# Editing an antibody Fv against a DUF2845 protein

The target is a DUF2845 domain-containing protein from Gammaproteobacteria.

Target sequence: MMKTTLLAALLLLASLAQASSTLRCGSELISLGDSAWEVLRKCGEPVNQSQLGLKLQRDEYGLRYDVGVEEWIYGPRNGMYHILRFEGGRLRDIRSERNL

Starting Fv, numbered sequentially along each chain: VH: EVQLVQSGAEVKKPGESLKISCKGSGYTFTNYLIGWVRQMPGKGLEWMGIIFLSESLLRYSPSFQGQVTISADKSITTAYLQWSSLKASDTAMYYCARRPITIDDPSKWLWGQGTLVTVSS VL: DIVMTQTPLSSPVTLGQPASISCRSSQSLVFSESKNLLSWLQQRPGQPPRLLIYEASNRASGVPDRFSGSGAGTDFTLKISRVEAEDVGVYYCMQSRELPVTFGGGTKVEIK

The predicted pose of the binder on its target:
Amino acid sequence: MMKTTLLAALLLLASLAQASSTLRCGSELISLGDSAWEVLRKCGEPVNQSQLGLKLQRDEYGLRYDVGVEEWIYGPRNGMYHILRFEGGRLRDIRSERNL
Amino acid sequence: EVQLVQSGAEVKKPGESLKISCKGSGYTFTNYLIGWVRQMPGKGLEWMGIIFLSESLLRYSPSFQGQVTISADKSITTAYLQWSSLKASDTAMYYCARRPITIDDPSKWLWGQGTLVTVSS
Amino acid sequence: DIVMTQTPLSSPVTLGQPASISCRSSQSLVFSESKNLLSWLQQRPGQPPRLLIYEASNRASGVPDRFSGSGAGTDFTLKISRVEAEDVGVYYCMQSRELPVTFGGGTKVEIK
Repeated sequence: MMKTTLLAALLLLASLAQASSTLRCGSELISLGDSAWEVLRKCGEPVNQSQLGLKLQRDEYGLRYDVGVEEWIYGPRNGMYHILRFEGGRLRDIRSERNL
Repeated sequence: EVQLVQSGAEVKKPGESLKISCKGSGYTFTNYLIGWVRQMPGKGLEWMGIIFLSESLLRYSPSFQGQVTISADKSITTAYLQWSSLKASDTAMYYCARRPITIDDPSKWLWGQGTLVTVSS
Repeated sequence: DIVMTQTPLSSPVTLGQPASISCRSSQSLVFSESKNLLSWLQQRPGQPPRLLIYEASNRASGVPDRFSGSGAGTDFTLKISRVEAEDVGVYYCMQSRELPVTFGGGTKVEIK
């Protein structure tokens, strides 16, 4: 009973957060892989910007290096927030949520 | 009319500090970007960095990272360029330039009149 | 960084004759569908830079129609159909497709 209720709540939270490969800002469309500068030029200033730390990555030769991780929040627009995650200055994730 | 007005010419000695300003004036002060550009005597244009007036975005050219400080005060629509210790090689004309943040705004780059900084012993 | 290569370095021109300036970028300047984030600036002697052309081919307000821009991707051209005395100065291409913003080395237009 309690485990089923928690699973349903987790599923409801996941269903409220929708991942996508694109987001429309006015007449412009941003896509995964866009630079932070491109996103800024298309969507304008975010309502919040946070540095989330570093993430370990590997180059084509297997060498390790760190990249910065940023999160930008846009909205609310029509009750939705759009949460953008940048890794190494490139857009890697777009999620839309009603509540932060 | 929208204008960018920069602070007046400066004559300084090596080792002194300096802060020059770029003030926007006109009808609308919507969110926009301010860039700083150096022009050494007889040379071309070099982009130094760019800032939101809210200071939520600040990016330096790699050549200028750690060499200058760019800042802003949104309440008076002013951006600043600052040195903690001037060198003779900082002698140059410094321009600010402004544009709207988004590409869909038809407004374009607008340039300030320039601030001549002369550093000599 | 996007490298902007501008030619020629100097363009002495007889009054009333055309001038042509080339700008090449090390990477594409295409931004969303068809926009090319390439600008042309004019700097008259003793004056700040002035925007002439934006998005490769659009004249800024107050710019005479003898100035035209063309090109896309990595190759761009500024043309002055009939050079006038007031056109003397240095012309720069500028890309704002990516940071850092970068400029061409400049082309000095002068009357011979």

All structures and binding outcomes here are computed, not measured.

## Step 1: Heavy Thr102 to Ser

Heavy Thr102 to Ser is flagged for a predicted loss of affinity. In CDR-H3, threonine rests against target Arg41. Serine keeps the hydroxyl and drops the methyl group, but the variant cannot be placed reliably on the target, so the cause is unclear. The starting Fv remains the working design.

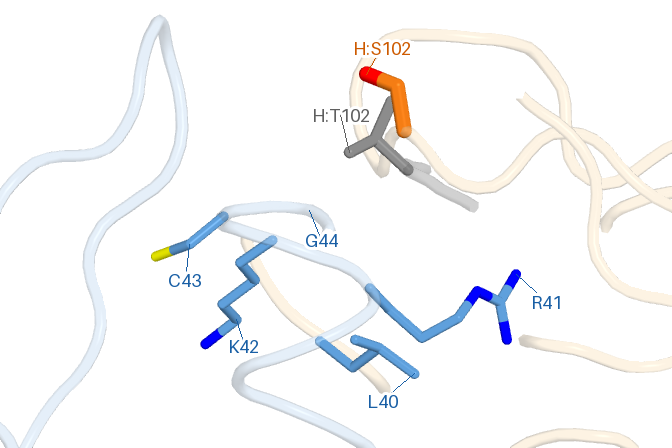
Heavy Thr102 to Ser, overlaid on the earlier pose, with the old side chain gray, the new one orange and target Leu40 through Gly44 blue. Each close-up shows one of several predicted models, with close polar atoms joined by dashes; the text counts only contacts that most of the models share.

## Step 2: Heavy Leu57 to Phe

The binder bearing heavy Leu57 to Phe far outperforms the working design in prediction. Leucine at this CDR-H2 position leans on target Leu40, whereas phenylalanine also reaches Ala36, Trp37 and Trp72. Its broad ring probably covers this hydrophobic patch more fully. Meanwhile, heavy Ile101 gains contact with target Glu45, and heavy Thr102 eases off target Arg41. The edit is carried forward.

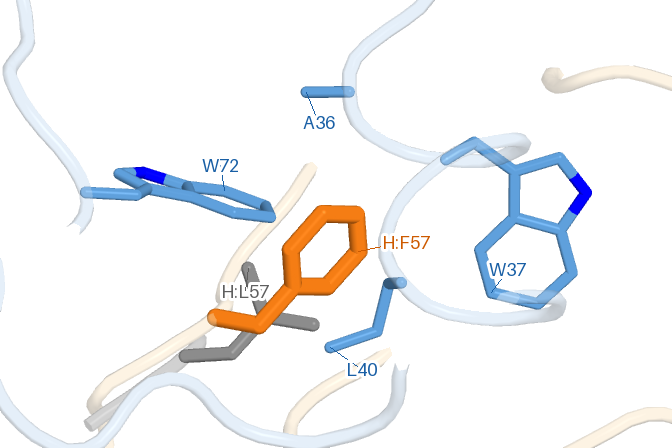
Heavy Leu57 to Phe, with target Ala36, Trp37, Leu40 and Trp72.

## Step 3: Light Ser96 to Asp

The binder with light Ser96 to Asp is predicted to outbind the working design. Either residue at this CDR-L3 position makes backbone hydrogen bonds to target Trp37 and Arg41, so the contacts do not explain the gain. A negative charge near Arg41 may help, although no salt bridge appears. The edit is kept.

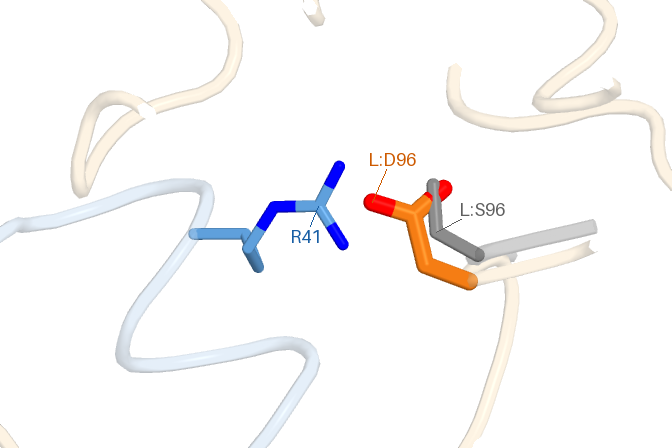
Light Ser96 to Asp, with target Arg41.

## Step 4: Heavy Phe57 to Leu and Thr102 to Ile

The edits are heavy Phe57 to Leu and Thr102 to Ile, and the modelled hold on the target is far looser. Leucine retains target Leu40 but gives up Ala36, Trp37 and Trp72. Isoleucine settles against target Gly44, which threonine only grazes. Uncovering the hydrophobic patch is a likely cost, though this pair alone cannot apportion the loss. Neither edit is kept.

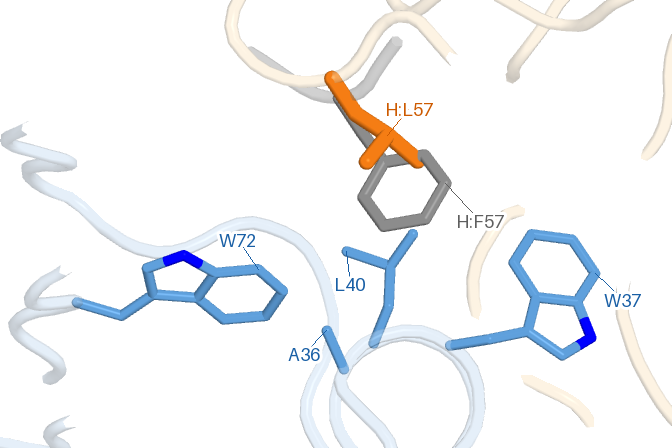
Heavy Phe57 to Leu, with target Ala36, Trp37, Leu40 and Trp72.

## Step 5: Light Ser32 to Lys and Leu99 to Ile

By the model's reckoning, the variant with light Ser32 to Lys and Leu99 to Ile binds much more weakly than the working design. In CDR-L1, lysine replaces serine's hydrogen bond to target Glu28 with a salt bridge. In CDR-L3, isoleucine still touches target Trp37. However, heavy Ile103 loses its backbone hydrogen bond with target Arg41, so an attractive charge pair may come at the expense of the surrounding fit. Both edits are dropped.

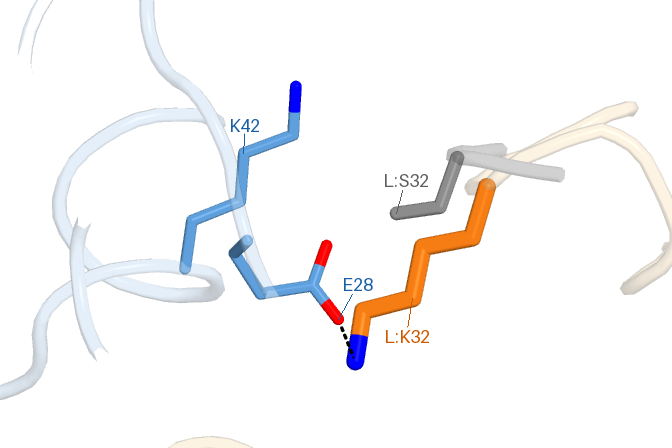
Light Ser32 to Lys, with target Glu28 and Lys42.

## Step 6: Heavy Phe52 to Asn and Ile101 to Glu

Heavy Phe52 to Asn with Ile101 to Glu is flagged for a large predicted affinity loss. In CDR-H2, phenylalanine lies against target Glu45, which asparagine hardly reaches. In CDR-H3, isoleucine covers target Leu40 and Glu45, while glutamate finds no lasting partner. An acid plausibly suits neither a hydrophobic neighbor nor another acid, but the two edits are not tested separately. The working design stands.

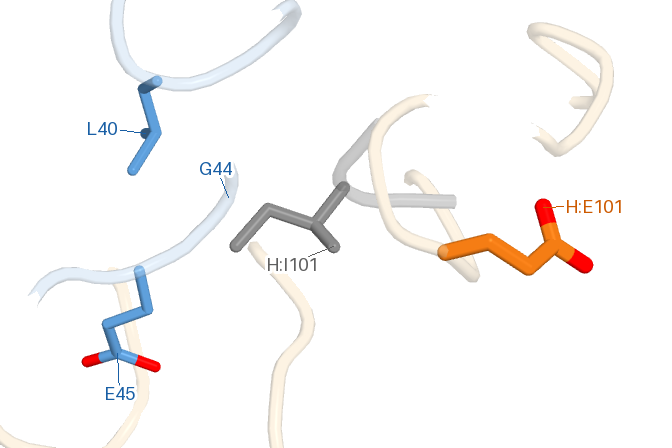
Heavy Ile101 to Glu, with target Leu40, Gly44 and Glu45.

## Step 7: Heavy Phe57 to Arg and light Phe31 to Gln

The binder bearing heavy Phe57 to Arg and light Phe31 to Gln is predicted to fall far short of the working design. Polar side chains replace one ring on the target's hydrophobic patch and another, in CDR-L1, lying across target Glu38, Arg41 and Lys42. Lost aromatic packing is a reasonable guess, but the new complex is too uncertain to confirm it. Neither edit is retained.

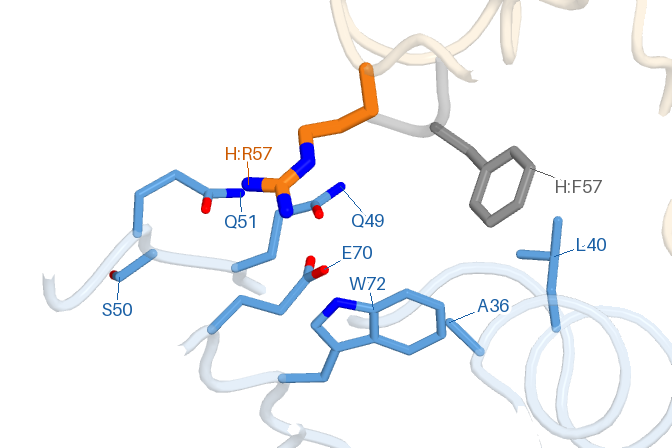
Heavy Phe57 to Arg, overlaid on the earlier pose, with target residues including Ala36, Leu40, Glu70 and Trp72.

## Step 8: Light Asp96 to Tyr

The binder with light Asp96 to Tyr is computed to underperform the working design by a wide margin. Aspartate makes backbone hydrogen bonds to target Trp37 and Arg41, while the tyrosine variant has no dependable binding geometry. A bulky ring may crowd this close approach, and the lost charge may also matter. Aspartate stays.

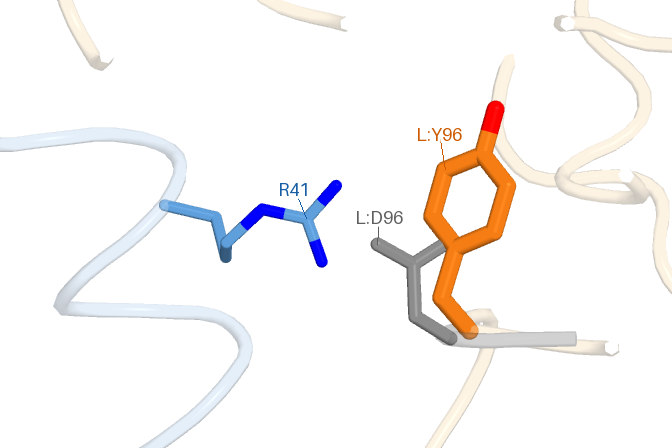
Light Asp96 to Tyr, overlaid on the earlier pose, with target Arg41.

## Step 9: Heavy Leu53 to Pro

Changing heavy Leu53 to Pro leaves the predicted hold about as tight as before. Neither residue engages the target consistently from this CDR-H2 position, which probably explains why even the conformationally restricted proline is tolerated. The working design keeps leucine.

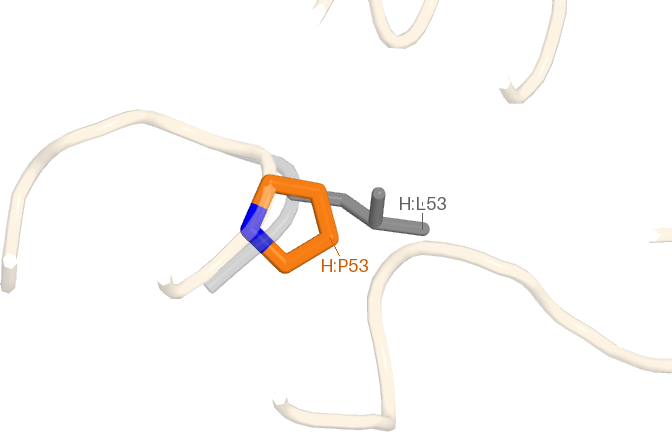
Heavy Leu53 to Pro, with no target residue near enough to draw.

## Step 10: Heavy Arg99 to Thr and light Glu33 to Asp

The model rates the variant with heavy Arg99 to Thr and light Glu33 to Asp about as good a binder as the working design. In CDR-H3, arginine presses against target Arg41 despite their shared positive charge, whereas threonine only brushes it. Relief of repulsion may offset the lost packing. Light position 33 makes no persistent contact with either side chain. Neither edit is adopted.

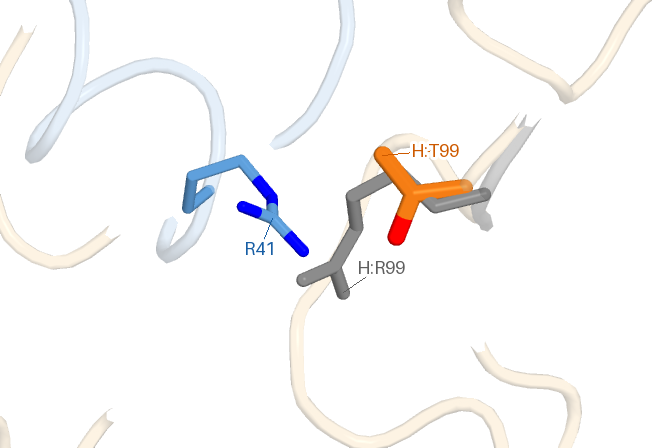
Heavy Arg99 to Thr, with target Arg41.

## Step 11: Light Leu99 to Val

Light Leu99 to Val is flagged for an expected drop in affinity. Both side chains meet target Trp37, and neighboring light Arg97 even gains contacts, so the cause is not evident. Shorter, beta-branched valine may fit the tryptophan ring less snugly. Leucine stays.

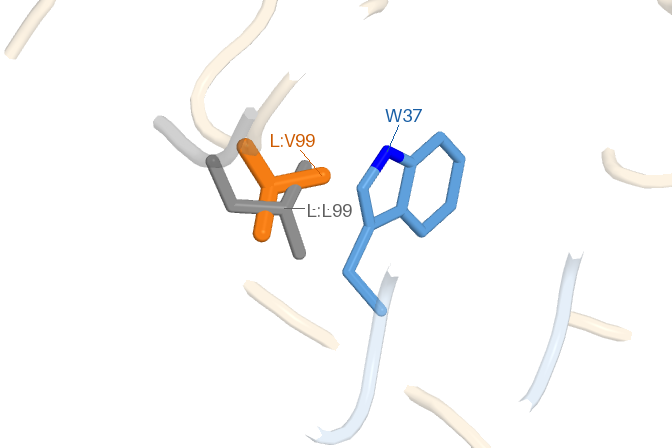
Light Leu99 to Val, with target Trp37.

## Step 12: Heavy Ile103 to Glu

The binder bearing heavy Ile103 to Glu is predicted to perform much like the working design. This CDR-H3 isoleucine touches target Glu28 and shares a backbone-to-backbone hydrogen bond with target Arg41. Glutamate exchanges these for a salt bridge to Arg41, while light Lys35 gains one to Glu28. The gains and losses appear to balance, and the edit is not kept.

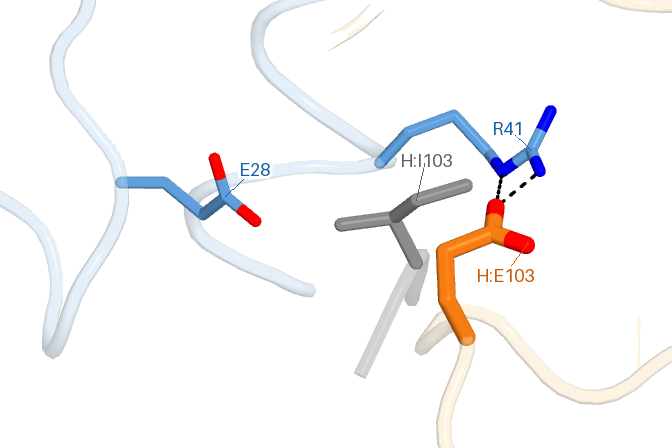
Heavy Ile103 to Glu, with target Glu28 and Arg41.

## Step 13: Heavy Phe57 to Trp and Arg99 to Pro

The binder with heavy Phe57 to Trp and Arg99 to Pro underperforms the working design in prediction. Tryptophan keeps target Trp37, Leu40 and Trp72 but misses Ala36. Proline gives up arginine's contact with target Arg41 and only skims Trp37. The larger ring may fit less well, or proline may strain CDR-H3. Both edits are set aside.

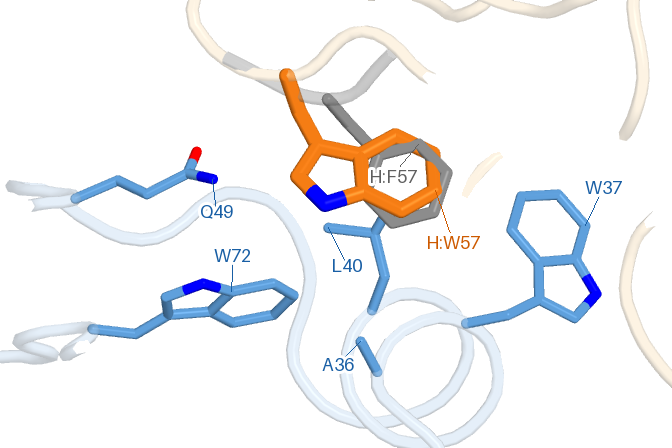
Heavy Phe57 to Trp, with target Ala36, Trp37, Leu40, Gln49 and Trp72.

## Step 14: Heavy Phe57 to Leu

The edit is heavy Phe57 to Leu alone, and the computed hold is looser. Leucine reaches target Trp37 and Leu40 but loses Ala36 and Trp72, supporting the idea that coverage of the whole patch matters. The loss is smaller than in step 4, which suggests that heavy Ile102 adds a cost there. Phenylalanine stays.

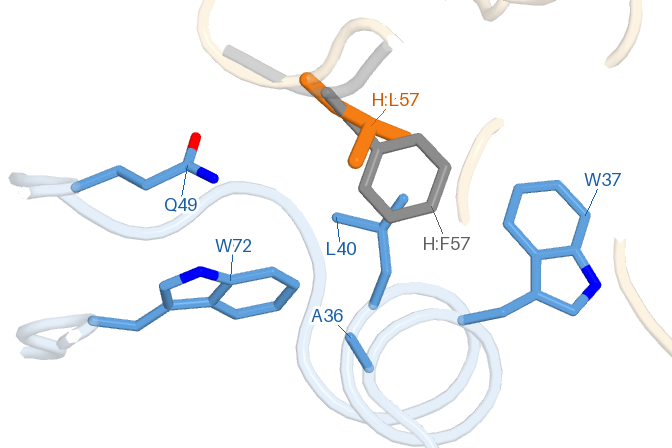
Heavy Phe57 to Leu, with target Ala36, Trp37, Leu40, Gln49 and Trp72.

## Step 15: Light Phe31 to Asp and Ser32 to Val

As modelled, the variant with light Phe31 to Asp and Ser32 to Val is a far weaker binder than the working design. Aspartate forms a salt bridge with target Arg41, but sacrifices the ring's broad packing and sits near the like-charged target Glu38. Valine touches target Lys42 and cannot replace serine's hydrogen bond to target Glu28. The new charge pair seems too little compensation on this surface of mixed charge. Both edits are dropped.

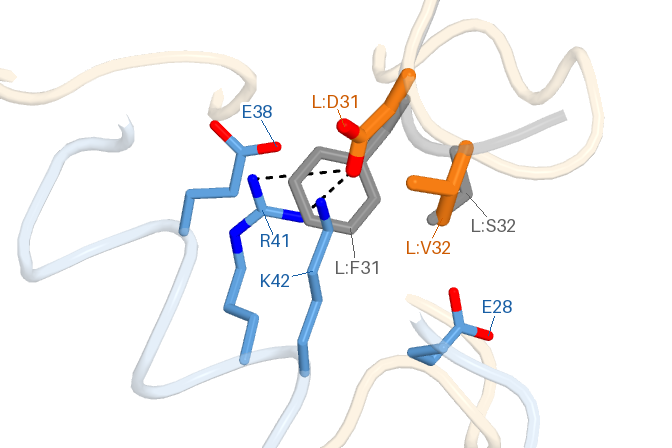
Light Phe31 to Asp and Ser32 to Val, with target Glu28, Glu38, Arg41 and Lys42.

## Step 16: Heavy Thr102 to Asn and light Asp96 to Thr

Heavy Thr102 to Asn with light Asp96 to Thr is flagged for a steep predicted loss of affinity. Beforehand, heavy Thr102 only grazes the target, while light Asp96 makes backbone hydrogen bonds to target Trp37 and Arg41. Removing the acid may contribute, but without a trustworthy structure for the variant, the loss remains unexplained. The working design is unchanged.

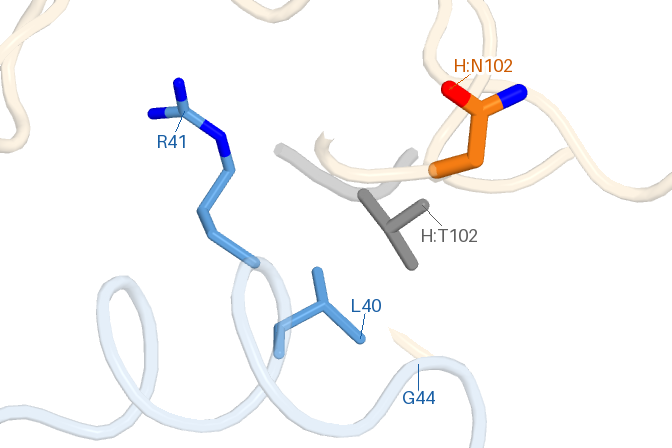
Heavy Thr102 to Asn, overlaid on the earlier pose, with target Leu40, Arg41 and Gly44.

## Step 17: Heavy Phe52 to Ser and Thr102 to Ser

The binder bearing heavy Phe52 to Ser and Thr102 to Ser is predicted to outperform the working design. Heavy Ser52 hydrogen-bonds to target Glu45, probably suiting the carboxylate better than a ring does. Heavy Ser102 remains marginal to the interface, while heavy Ile101 gains a backbone hydrogen bond to target Arg41 and heavy Ile103 closes against that arginine. Since heavy Ser102 alone fares worse in step 1, Ser52 is the likelier contributor, but the backgrounds differ and no variant isolates it. Both edits are kept.

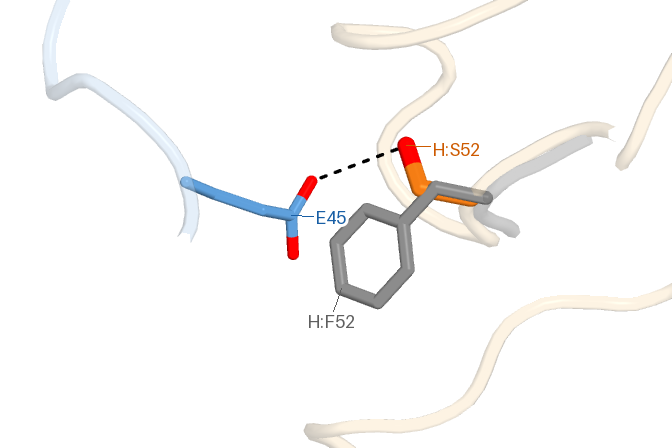
Heavy Phe52 to Ser, with target Glu45.

## The final design and what the target favors

The best design overall carries heavy Phe52 to Ser, Leu57 to Phe and Thr102 to Ser, plus light Ser96 to Asp. It is predicted to bind far better than the start, with a confidently modelled interface.

Final sequence: VH: EVQLVQSGAEVKKPGESLKISCKGSGYTFTNYLIGWVRQMPGKGLEWMGIISLSESFLRYSPSFQGQVTISADKSITTAYLQWSSLKASDTAMYYCARRPISIDDPSKWLWGQGTLVTVSS VL: DIVMTQTPLSSPVTLGQPASISCRSSQSLVFSESKNLLSWLQQRPGQPPRLLIYEASNRASGVPDRFSGSGAGTDFTLKISRVEAEDVGVYYCMQDRELPVTFGGGTKVEIK

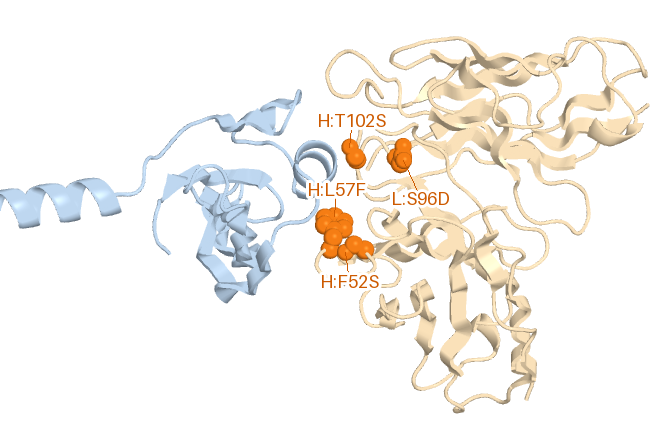
The final complex, with the target pale blue, the binder pale orange and side chains that differ from the start as orange spheres.

The predictions favor hydrophobic cover for the target helix bearing Trp37, Leu40 and Arg41. The clearest preference is phenylalanine at heavy 57, spanning target Ala36, Trp37, Leu40 and Trp72. Heavy Leu33, heavy Ile50 and light Leu99 also surround Trp37. Heavy Ile101 covers Leu40, and light Phe31 lies across target Glu38, Arg41 and Lys42.

Around this core, the favored design uses small polar side chains: serines at heavy 52, 54 and 56 for target Glu45, serine at light 32 for target Glu28, and aspartate at light 96 near target Arg41. Heavy Arg59 and light Arg97, both untested, form salt bridges with target Glu70 and Glu38, respectively. Heavy 53, 99 and 103 tolerate some change.

The predictions argue against leucine at heavy 57, valine at light 99 and tyrosine at light 96. On the less direct evidence of paired edits, they also discourage polar or charged replacements for heavy Phe57, heavy Ile101 and light Phe31. No variant that trades existing packing or hydrogen bonds for a new salt bridge improves predicted binding.